The target was an acyl carrier protein from Paraburkholderia.

Target sequence: MIETAVQKAIALQFGLGDASVNLDAPLSEYDADSLDLVELVMTIEDELDIEIPDDEFGDITLGTKLAGLTGRKLVEIATKFKG

Starting nanobody (VHH), numbered sequentially along the chain: QVQLQESGGGLVQAGGSLRLSCAASGSIISRYPMGWYRQAPGKEREFVAGIFRFGVTLYADSVKGRFTISRDNAKNTVYLQMNSLKPEDTAVYYCAVLDLRGPGRGEDRIRGAKYWGQGTQVTVSS

Computed backbone of the complex, before any changes:
């Protein structure tokens, strides 16, 4: 459920259509920027009915692009807040 | 429902500064994309600035370097600091909850606003 929700959110955000999303691929492979991350996180929160604190993404977004952040990491983060 | 109330508008001479405030009620704005639009007489409403989660901000090219958007989540308030004002900045300024949702990728993902304030007039005299 969480993995599927994250896969769907990534597919929607980057226009991947019916293609399977590789959760282990860095989001930078989709040429993601900081606004893409904002939208992606909000989509995941809405799908799972959770609230993820901003500090889960602290150093990842401070003055740098989204290097290394993956869908798998988003699944890990979302799992902490799904009851 | 979010209700937005702008304040801080007025008459100022060119080169001057104003600080607009937008107090929100009915919902906590800390997670919502917030922004400012403006509309001069006879013109379409245009995007001015936006503030998002994770410290992300965006500005229209015409205001970059002169305007600064900020947010005080404890006060549920968004601000627009306007420096080096020009007569061309004369408009009604609207606080807004921005509409970012849409397919695909995009750095220009702002489609408009879900909610608008009532507006505050800014007049810059030459």
């Amino acid at each position: 459920m969480i993995e599927t929700a994250v896969q769907k959110a990534i597919a929607l955000q980057f226009g991947l259509g019916d293609a399977s999303v590789n959760l282990d691929a860095p989001l930078s492979e989709y040429d993601a920027d900081s606004l893409d991350l904002v939208e992606l996180v909000m989509t995941i929160e809405d799908e799972l009915d959770i609230e993820i604190p901003d500090d889960e993404f602290g150093d990842i977004t401070l003055g740098t692009k989204l290097a290394g952040l993956t869908g798998r990491k988003l699944v890990e983060i979302a799992t902490k807040f799904k009851g | 429902q979010v209700q937005l109330q702008e304040s801080g508008g007025g008459l100022v001479q060119a080169g001057g500064s104003l600080r607009l405030s937008c107090a929100a009620s009915g919902s906590i704005i800390s997670r919502y994309p917030m922004g400012w639009y403006r509309q001069a007489p006879g013109k379409e409403r245009e995007f001015v600035a936006g503030i998002f989660r994770f410290g992300v901000t965006l500005y229209a090219d015409s205001v970059k370097g002169r305007f600064t958007i900020s947010r005080d989540n404890a006060k549920n308030t968004v601000y627009l600091q306007m420096n080096s004002l020009k007569p061309e900045d004369t408009a009604v300024y609207y606080c807004a909850v921005l509409d970012l949702r849409g397919p695909g990728r995009g750095e220009d993902r702002i489609r408009g606003a879900k909610y608008w304030g009532q507006g505050t007039q800014v007049t810059v005299s030459s």

All structures and effects on binding described here were computed, and none was tested by experiment.

F54Q, in the binder's CDR2, was predicted to be damaging. The phenylalanine had rested on a largely hydrophobic patch formed by target L37, V38, V41, D54, F57 and T61, whereas the glutamine variant could not be placed on the target with confidence. A polar amide was probably a poor partner for so much nonpolar surface. The starting design remained the running best.

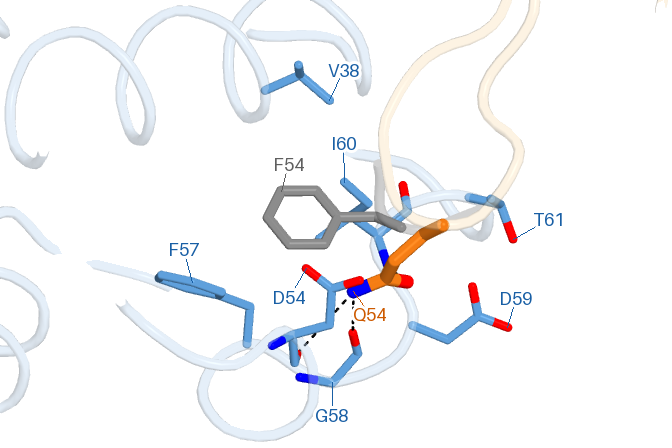
F54Q near target V38, D54, F57 and T61, with the old side chain gray, the new one orange and target residues blue. Only one of the repeated predictions is pictured each time, with dashes for its possible hydrogen bonds; the text counts only contacts that most of the models share.

L100F+G104R, both in CDR3, was predicted to be tolerated, with no real change. The phenylalanine kept the leucine's contact with target E39 and also reached L35 and V38. The arginine formed a salt bridge with target D36, where glycine had only grazed Q13. However, binder R31 lost its salt bridge to target E51, and binder R105 its hydrogen bond to the backbone of target D31. Gains and losses may have cancelled, and neither edit was kept.

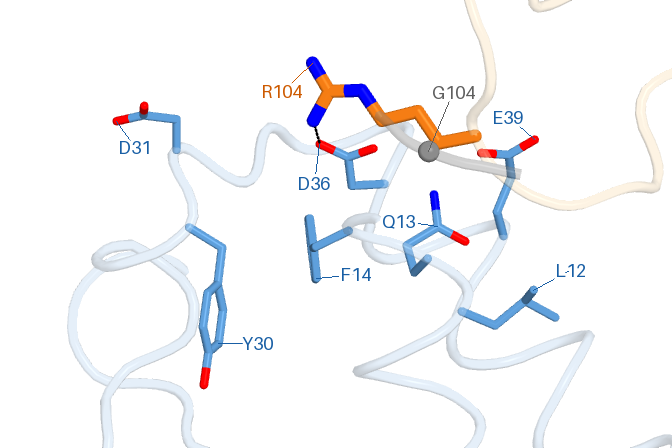
G104R with target Q13, D31, D36 and E39.

The prediction for P33A+R111K was also neutral. In CDR1, the proline's faint contact with target M42 disappeared, while CDR3 position 111 had no lasting contact as either arginine or lysine. The salt bridge from binder R31 to target E51 was again lost. Both edited positions seemed peripheral, and the running best was unchanged.

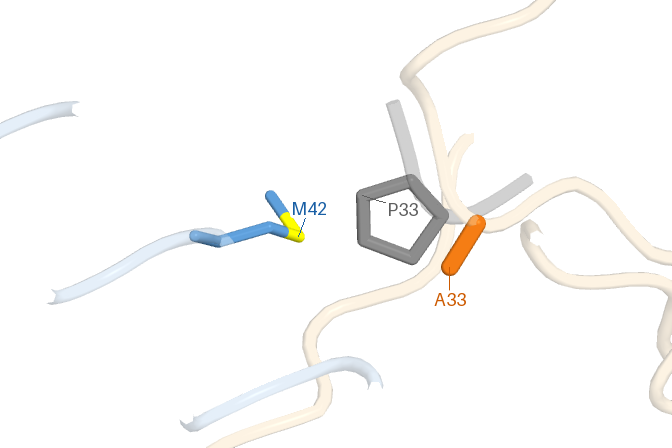
P33A beside target M42.

F54Y+V56D was predicted to be severely damaging. These CDR2 residues had covered the hydrophobic patch and target S34, respectively, and the variant had no reliable binding pose. Burying a hydroxyl among nonpolar groups is costly, as is bringing a carboxylate toward an acidic protein, so either edit could have been responsible.

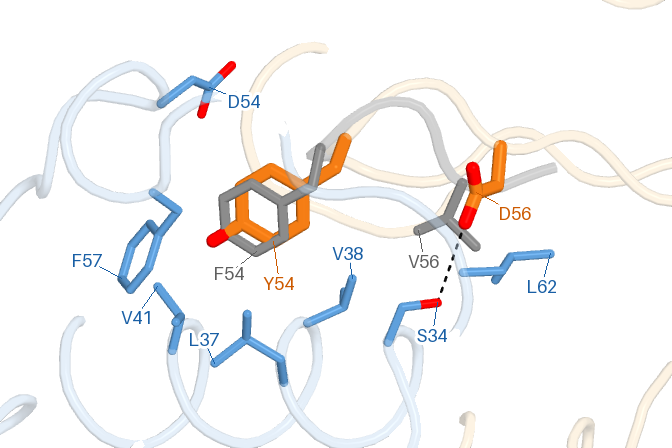
F54Y+V56D with target S34, L37, V38, V41 and F57.

G104P was predicted to be advantageous and became the running best. This CDR3 proline only brushed target L12, Q13 and G15, little more than the glycine had done, but new contacts appeared elsewhere. Binder P103 settled against target L12, binder R105 against target D36, and binder F54 gained a backbone hydrogen bond to target T61. Proline restricts the backbone, so it may have held the loop in a shape that suited its neighbors.

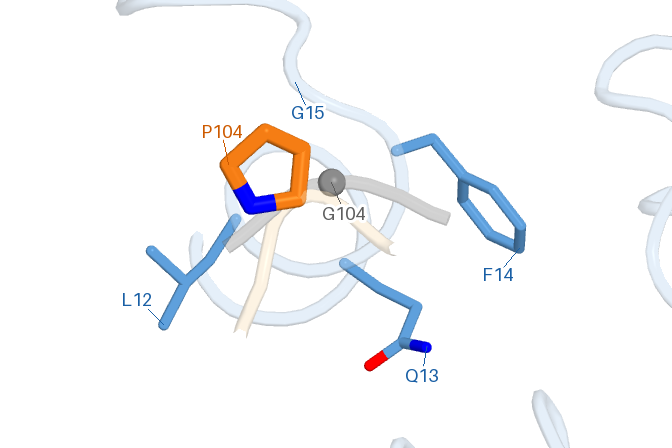
G104P beside target L12, Q13, F14 and G15.

With F54S, the predicted effect was severely damaging. No dependable pose remained to replace the one in which phenylalanine had covered the hydrophobic patch and bonded through its backbone to target T61. Serine, both small and polar, would presumably have left target L37, V38, V41 and F57 without a nonpolar partner.

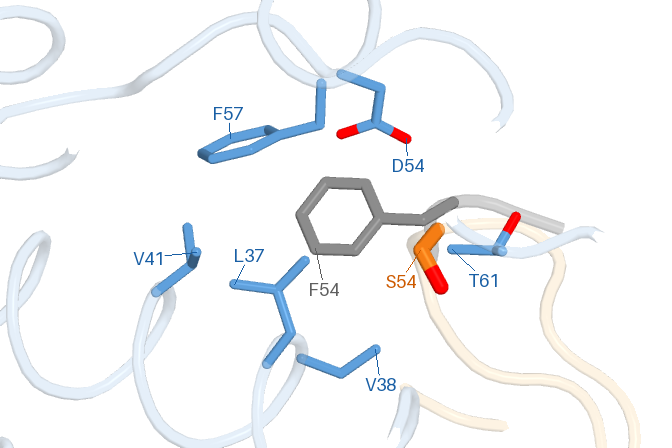
F54S laid onto the earlier pose, with target L37, V38, V41 and F57.

P103Y, in CDR3, was predicted to be tolerated. Tyrosine preserved the proline's packing against target L12 and Q13 and added a hydrogen bond to T43. That bond brought no clear benefit, perhaps because an exposed hydrogen bond largely replaces one already made with water. The running best kept its proline.

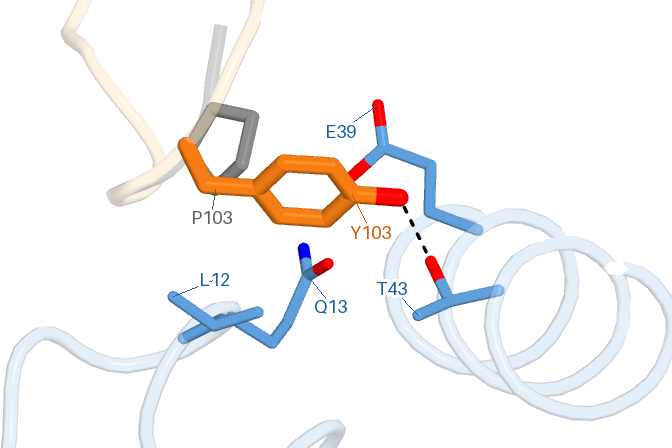
P103Y with target L12, Q13, E39 and T43.

R53Y was predicted to be highly damaging. This CDR2 arginine had formed salt bridges with target E45 and D54, packed against D54 and hydrogen-bonded to the backbone of target I52. With tyrosine, the complex could not be modeled convincingly. A neutral ring probably could not stand in for a long, charged side chain that served several acceptors at once.

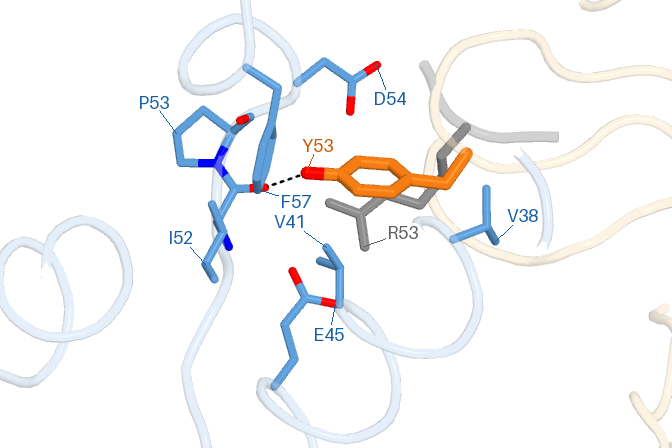
R53Y with target E45, I52 and D54.

F54P, too, was severely damaging in the prediction, and left the binding pose uncertain. Although proline is nonpolar, its ring folds back onto the backbone and probably could not reach across the patch around target L37, V38, V41 and F57. It also removes the backbone NH and could have distorted the CDR2 turn.

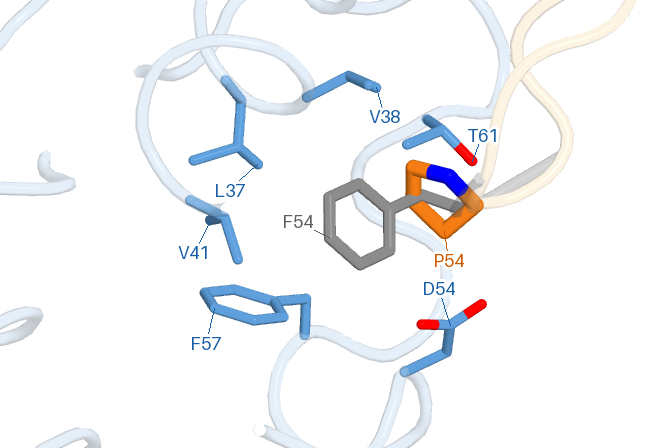
F54P laid onto the earlier pose, with target L37, V38, V41 and F57.

Y32E+F54L was predicted to be advantageous, and both edits entered the running best. CDR1 position 32 made no persistent contact before or after. Leucine retained packing against target L37, V38, D54 and F57, gave up V41 and T61, and made a backbone hydrogen bond to target D54 in place of T61. The patch thus appeared to accept a sizeable hydrophobic side chain without requiring an aromatic one. The contacts did not explain the gain, however, and it could not be assigned to either edit alone.

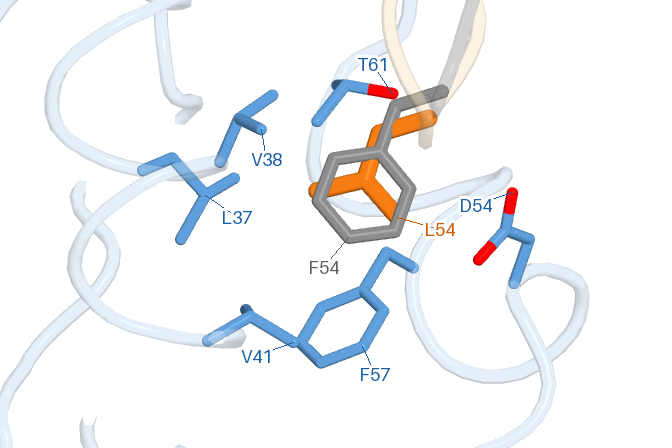
F54L with target L37, V38, V41, D54 and F57.

The CDR3 pair P104Y+R109N was predicted to be damaging. Binder R109 had formed salt bridges with target D33, D36 and E39, whereas asparagine merely lay against L35 and E39. The tyrosine packed on target G15, but binder P103 lost its contact with target Q13, and binder R105 lost both its backbone bond to Q13 and its packing on target D36. Lost charge, a looser loop or both could have accounted for the result.

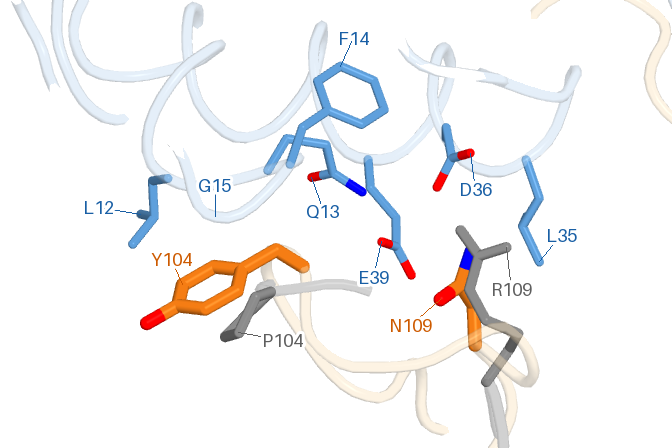
P104Y+R109N with target Q13, G15, L35, D36 and E39.

I29L+P104G was likewise predicted to be damaging. CDR1 position 29 stayed out of steady contact, and the restored glycine lost the proline's light touch on the target. Binder L100 gained packing on target E39, but binder P103 came away from target L12 and Q13, and the backbone bond between binder R105 and Q13 was lost. This fitted the idea that P104 organized CDR3, although a contribution from I29L could not be excluded.

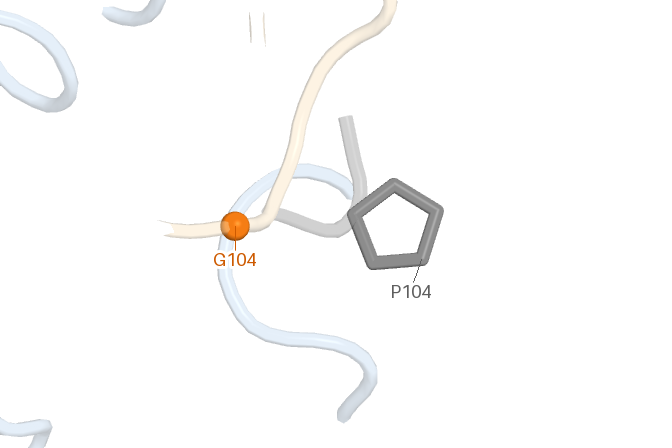
P104G with the old binder laid onto the new pose, and no target residue close enough to be drawn.

For R31Q, in CDR1, the predicted effect was damaging. In the running best, this arginine formed a salt bridge with target E45 and lay against E51. Glutamine did neither and only skimmed target D54, while binder R53 picked up a contact with target V38. The shorter, neutral side chain apparently could not serve this acidic edge of the site, so R31 stayed.

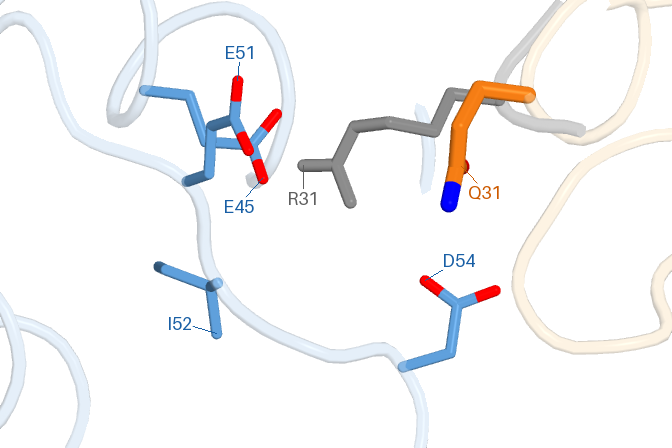
R31Q with target E45, E51, I52 and D54.

L54P+P104G was predicted to be severely damaging and gave no trustworthy pose. It removed the CDR2 leucine that covered target L37, V38, D54 and F57, together with the CDR3 proline beside target L12, Q13 and G15. Proline at 54 and glycine at 104 had each appeared in an unfavorable variant already, so both may have contributed.

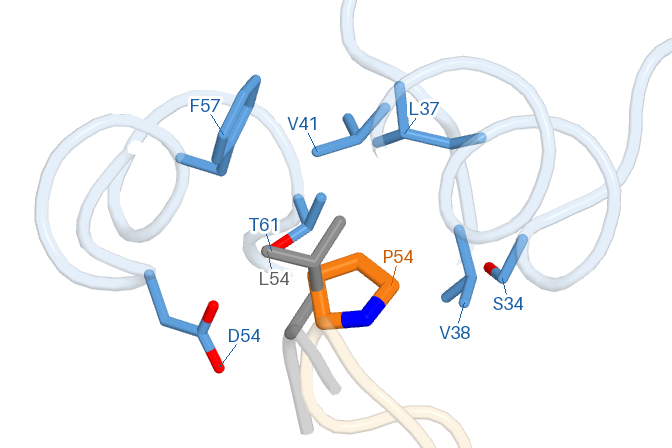
L54P laid onto the earlier pose, with target L37, V38, D54 and F57.

R53N was predicted to be damaging. The arginine's salt bridges to target E45 and D54 and its hydrogen bond to the target I52 backbone gave way to marginal contacts with V38, M42 and D54. New packing between binder V56 and target I60 did not make up for them. As with tyrosine, the result suggested that hydrogen-bonding ability was not enough here without arginine's charge and reach.

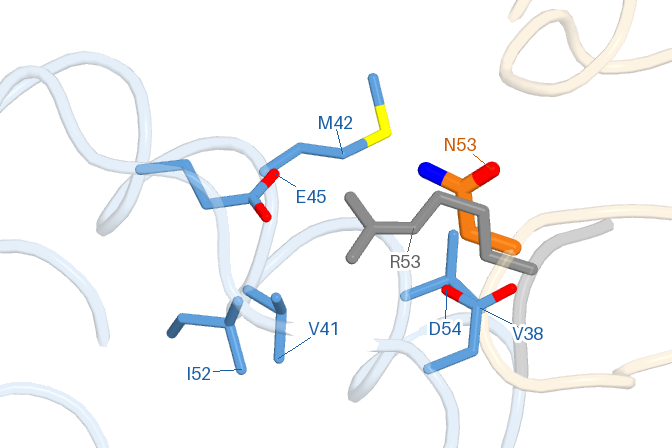
R53N with target V38, M42, E45, I52 and D54.

Combining R53Y+R109W was predicted to be highly damaging, with no well-defined pose. Neutral aromatics replaced the arginines serving two acidic clusters: target E45 and D54 for CDR2, and target D33, D36 and E39 for CDR3. R53Y alone had been severely unfavorable in an earlier background, so this variant revealed little about the tryptophan.

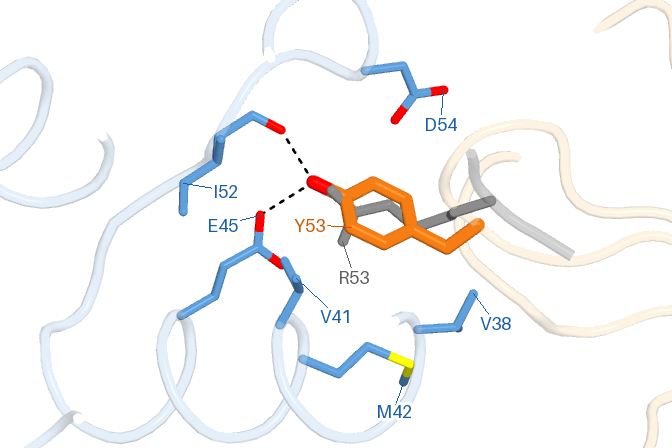
R53Y with target V41, E45, I52 and D54.

F52W+G102N was predicted to be severely damaging. In CDR2, tryptophan packed on target L35 and V38, just as phenylalanine had. In CDR3, asparagine lay against target L12, where glycine had only grazed E39, and binder P103 and R105 lost their packing and backbone bond, respectively, with target Q13. The larger ring may have crowded the interface, or the loop may have needed glycine's flexibility at 102, but the contacts did not fully explain so large an effect.

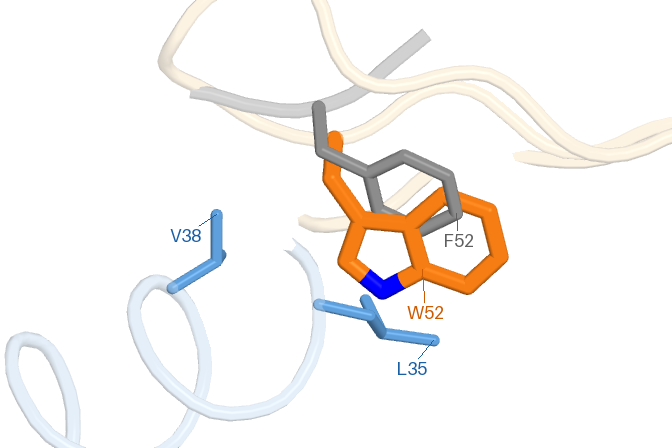
F52W against target L35 and V38.

G55Y, in CDR2, was predicted to be advantageous and was carried into the running best. Where glycine had made no lasting contact, tyrosine packed against target D54, D55, G58 and L62 and hydrogen-bonded to D55. Binder L54 gave up packing on target D54 but gained V41 and a backbone bond to target T61, while binder R53 packed on target D54. A ring with a polar tip probably suited this mixed surface and extended the interface beyond the hydrophobic patch.

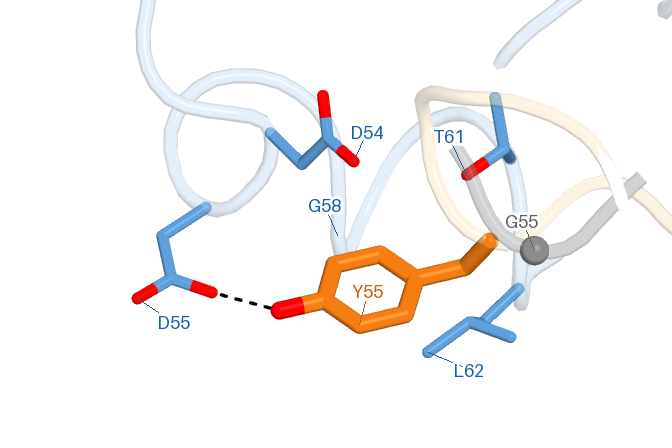
G55Y with target D54, D55, G58, T61 and L62.

P103R+R109N, in CDR3, was predicted to be damaging and was not kept. The new arginine formed a salt bridge with target D33 and packed on L35, abandoning the proline's contacts with L12 and Q13. Asparagine at 109 held no steady contact, forfeiting the salt bridges to target D33, D36 and E39. Binder L100 gained packing on target E39, but binder Y55, V56 and R105 lost contacts with target G58, T61 and Q13, respectively. Moving the positive charge along the loop apparently did not reproduce the original arrangement.

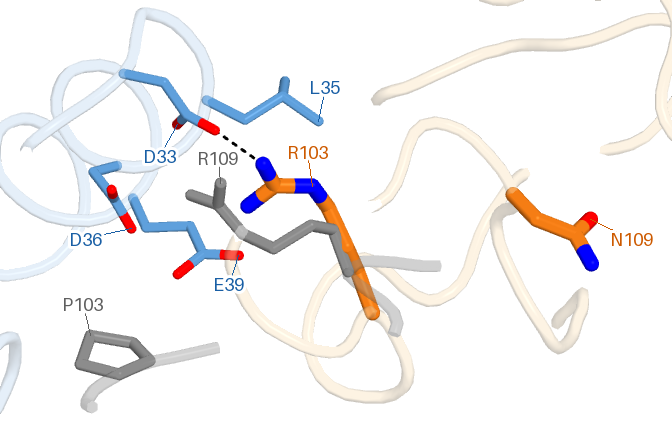
P103R+R109N with the old binder laid onto the new pose, showing target D33, L35, D36 and E39.

The best design overall carried Y32E+F54L+G55Y+G104P. It was predicted to be strongly advantageous relative to the start, and its interface was modeled with confidence.

Final sequence: QVQLQESGGGLVQAGGSLRLSCAASGSIISREPMGWYRQAPGKEREFVAGIFRLYVTLYADSVKGRFTISRDNAKNTVYLQMNSLKPEDTAVYYCAVLDLRGPPRGEDRIRGAKYWGQGTQVTVSS

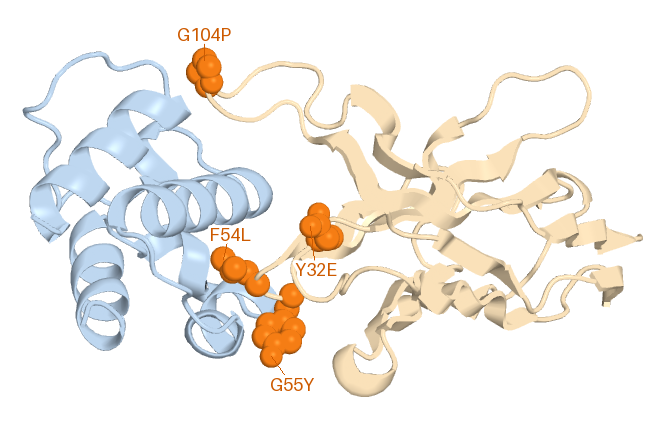
The whole final complex, with the target pale blue, the binder pale orange and side chains that differ from the start as orange spheres.

Taken together, the predictions favored a hydrophobic CDR2 center flanked by arginines. Binder position 54 called for a substantial nonpolar side chain, leucine or phenylalanine, against target L37, V38, V41 and F57. Beside it, binder F52 covered target L35 and V38, and binder V56 lay on target S34, V38 and T61. Tyrosine was favored over glycine at binder position 55, where it reached target D55 and L62.

The surrounding acidic surface favored long, positively charged side chains. Binder R53 paired with target E45 and D54, and binder R31 with target E45, and replacing either alone was predicted to be damaging. Binder R109 engaged target D33, D36 and E39, though it was only ever replaced alongside another edit. In CDR3, proline was favored at 104, probably because it helped binder P103 rest on target L12 and Q13 and binder R105 reach target Q13 and D36. Position 103 also tolerated tyrosine.

The predictions argued against glutamine, serine or proline at binder position 54, and against neutral replacements for the arginines facing the acidic clusters. F54Y+V56D and F52W+G102N were combinations to avoid, although their individual edits were not separated. Added contacts were not enough in themselves, and the favored designs kept the hydrophobic patch covered, both acidic clusters paired and CDR3 seated against the target.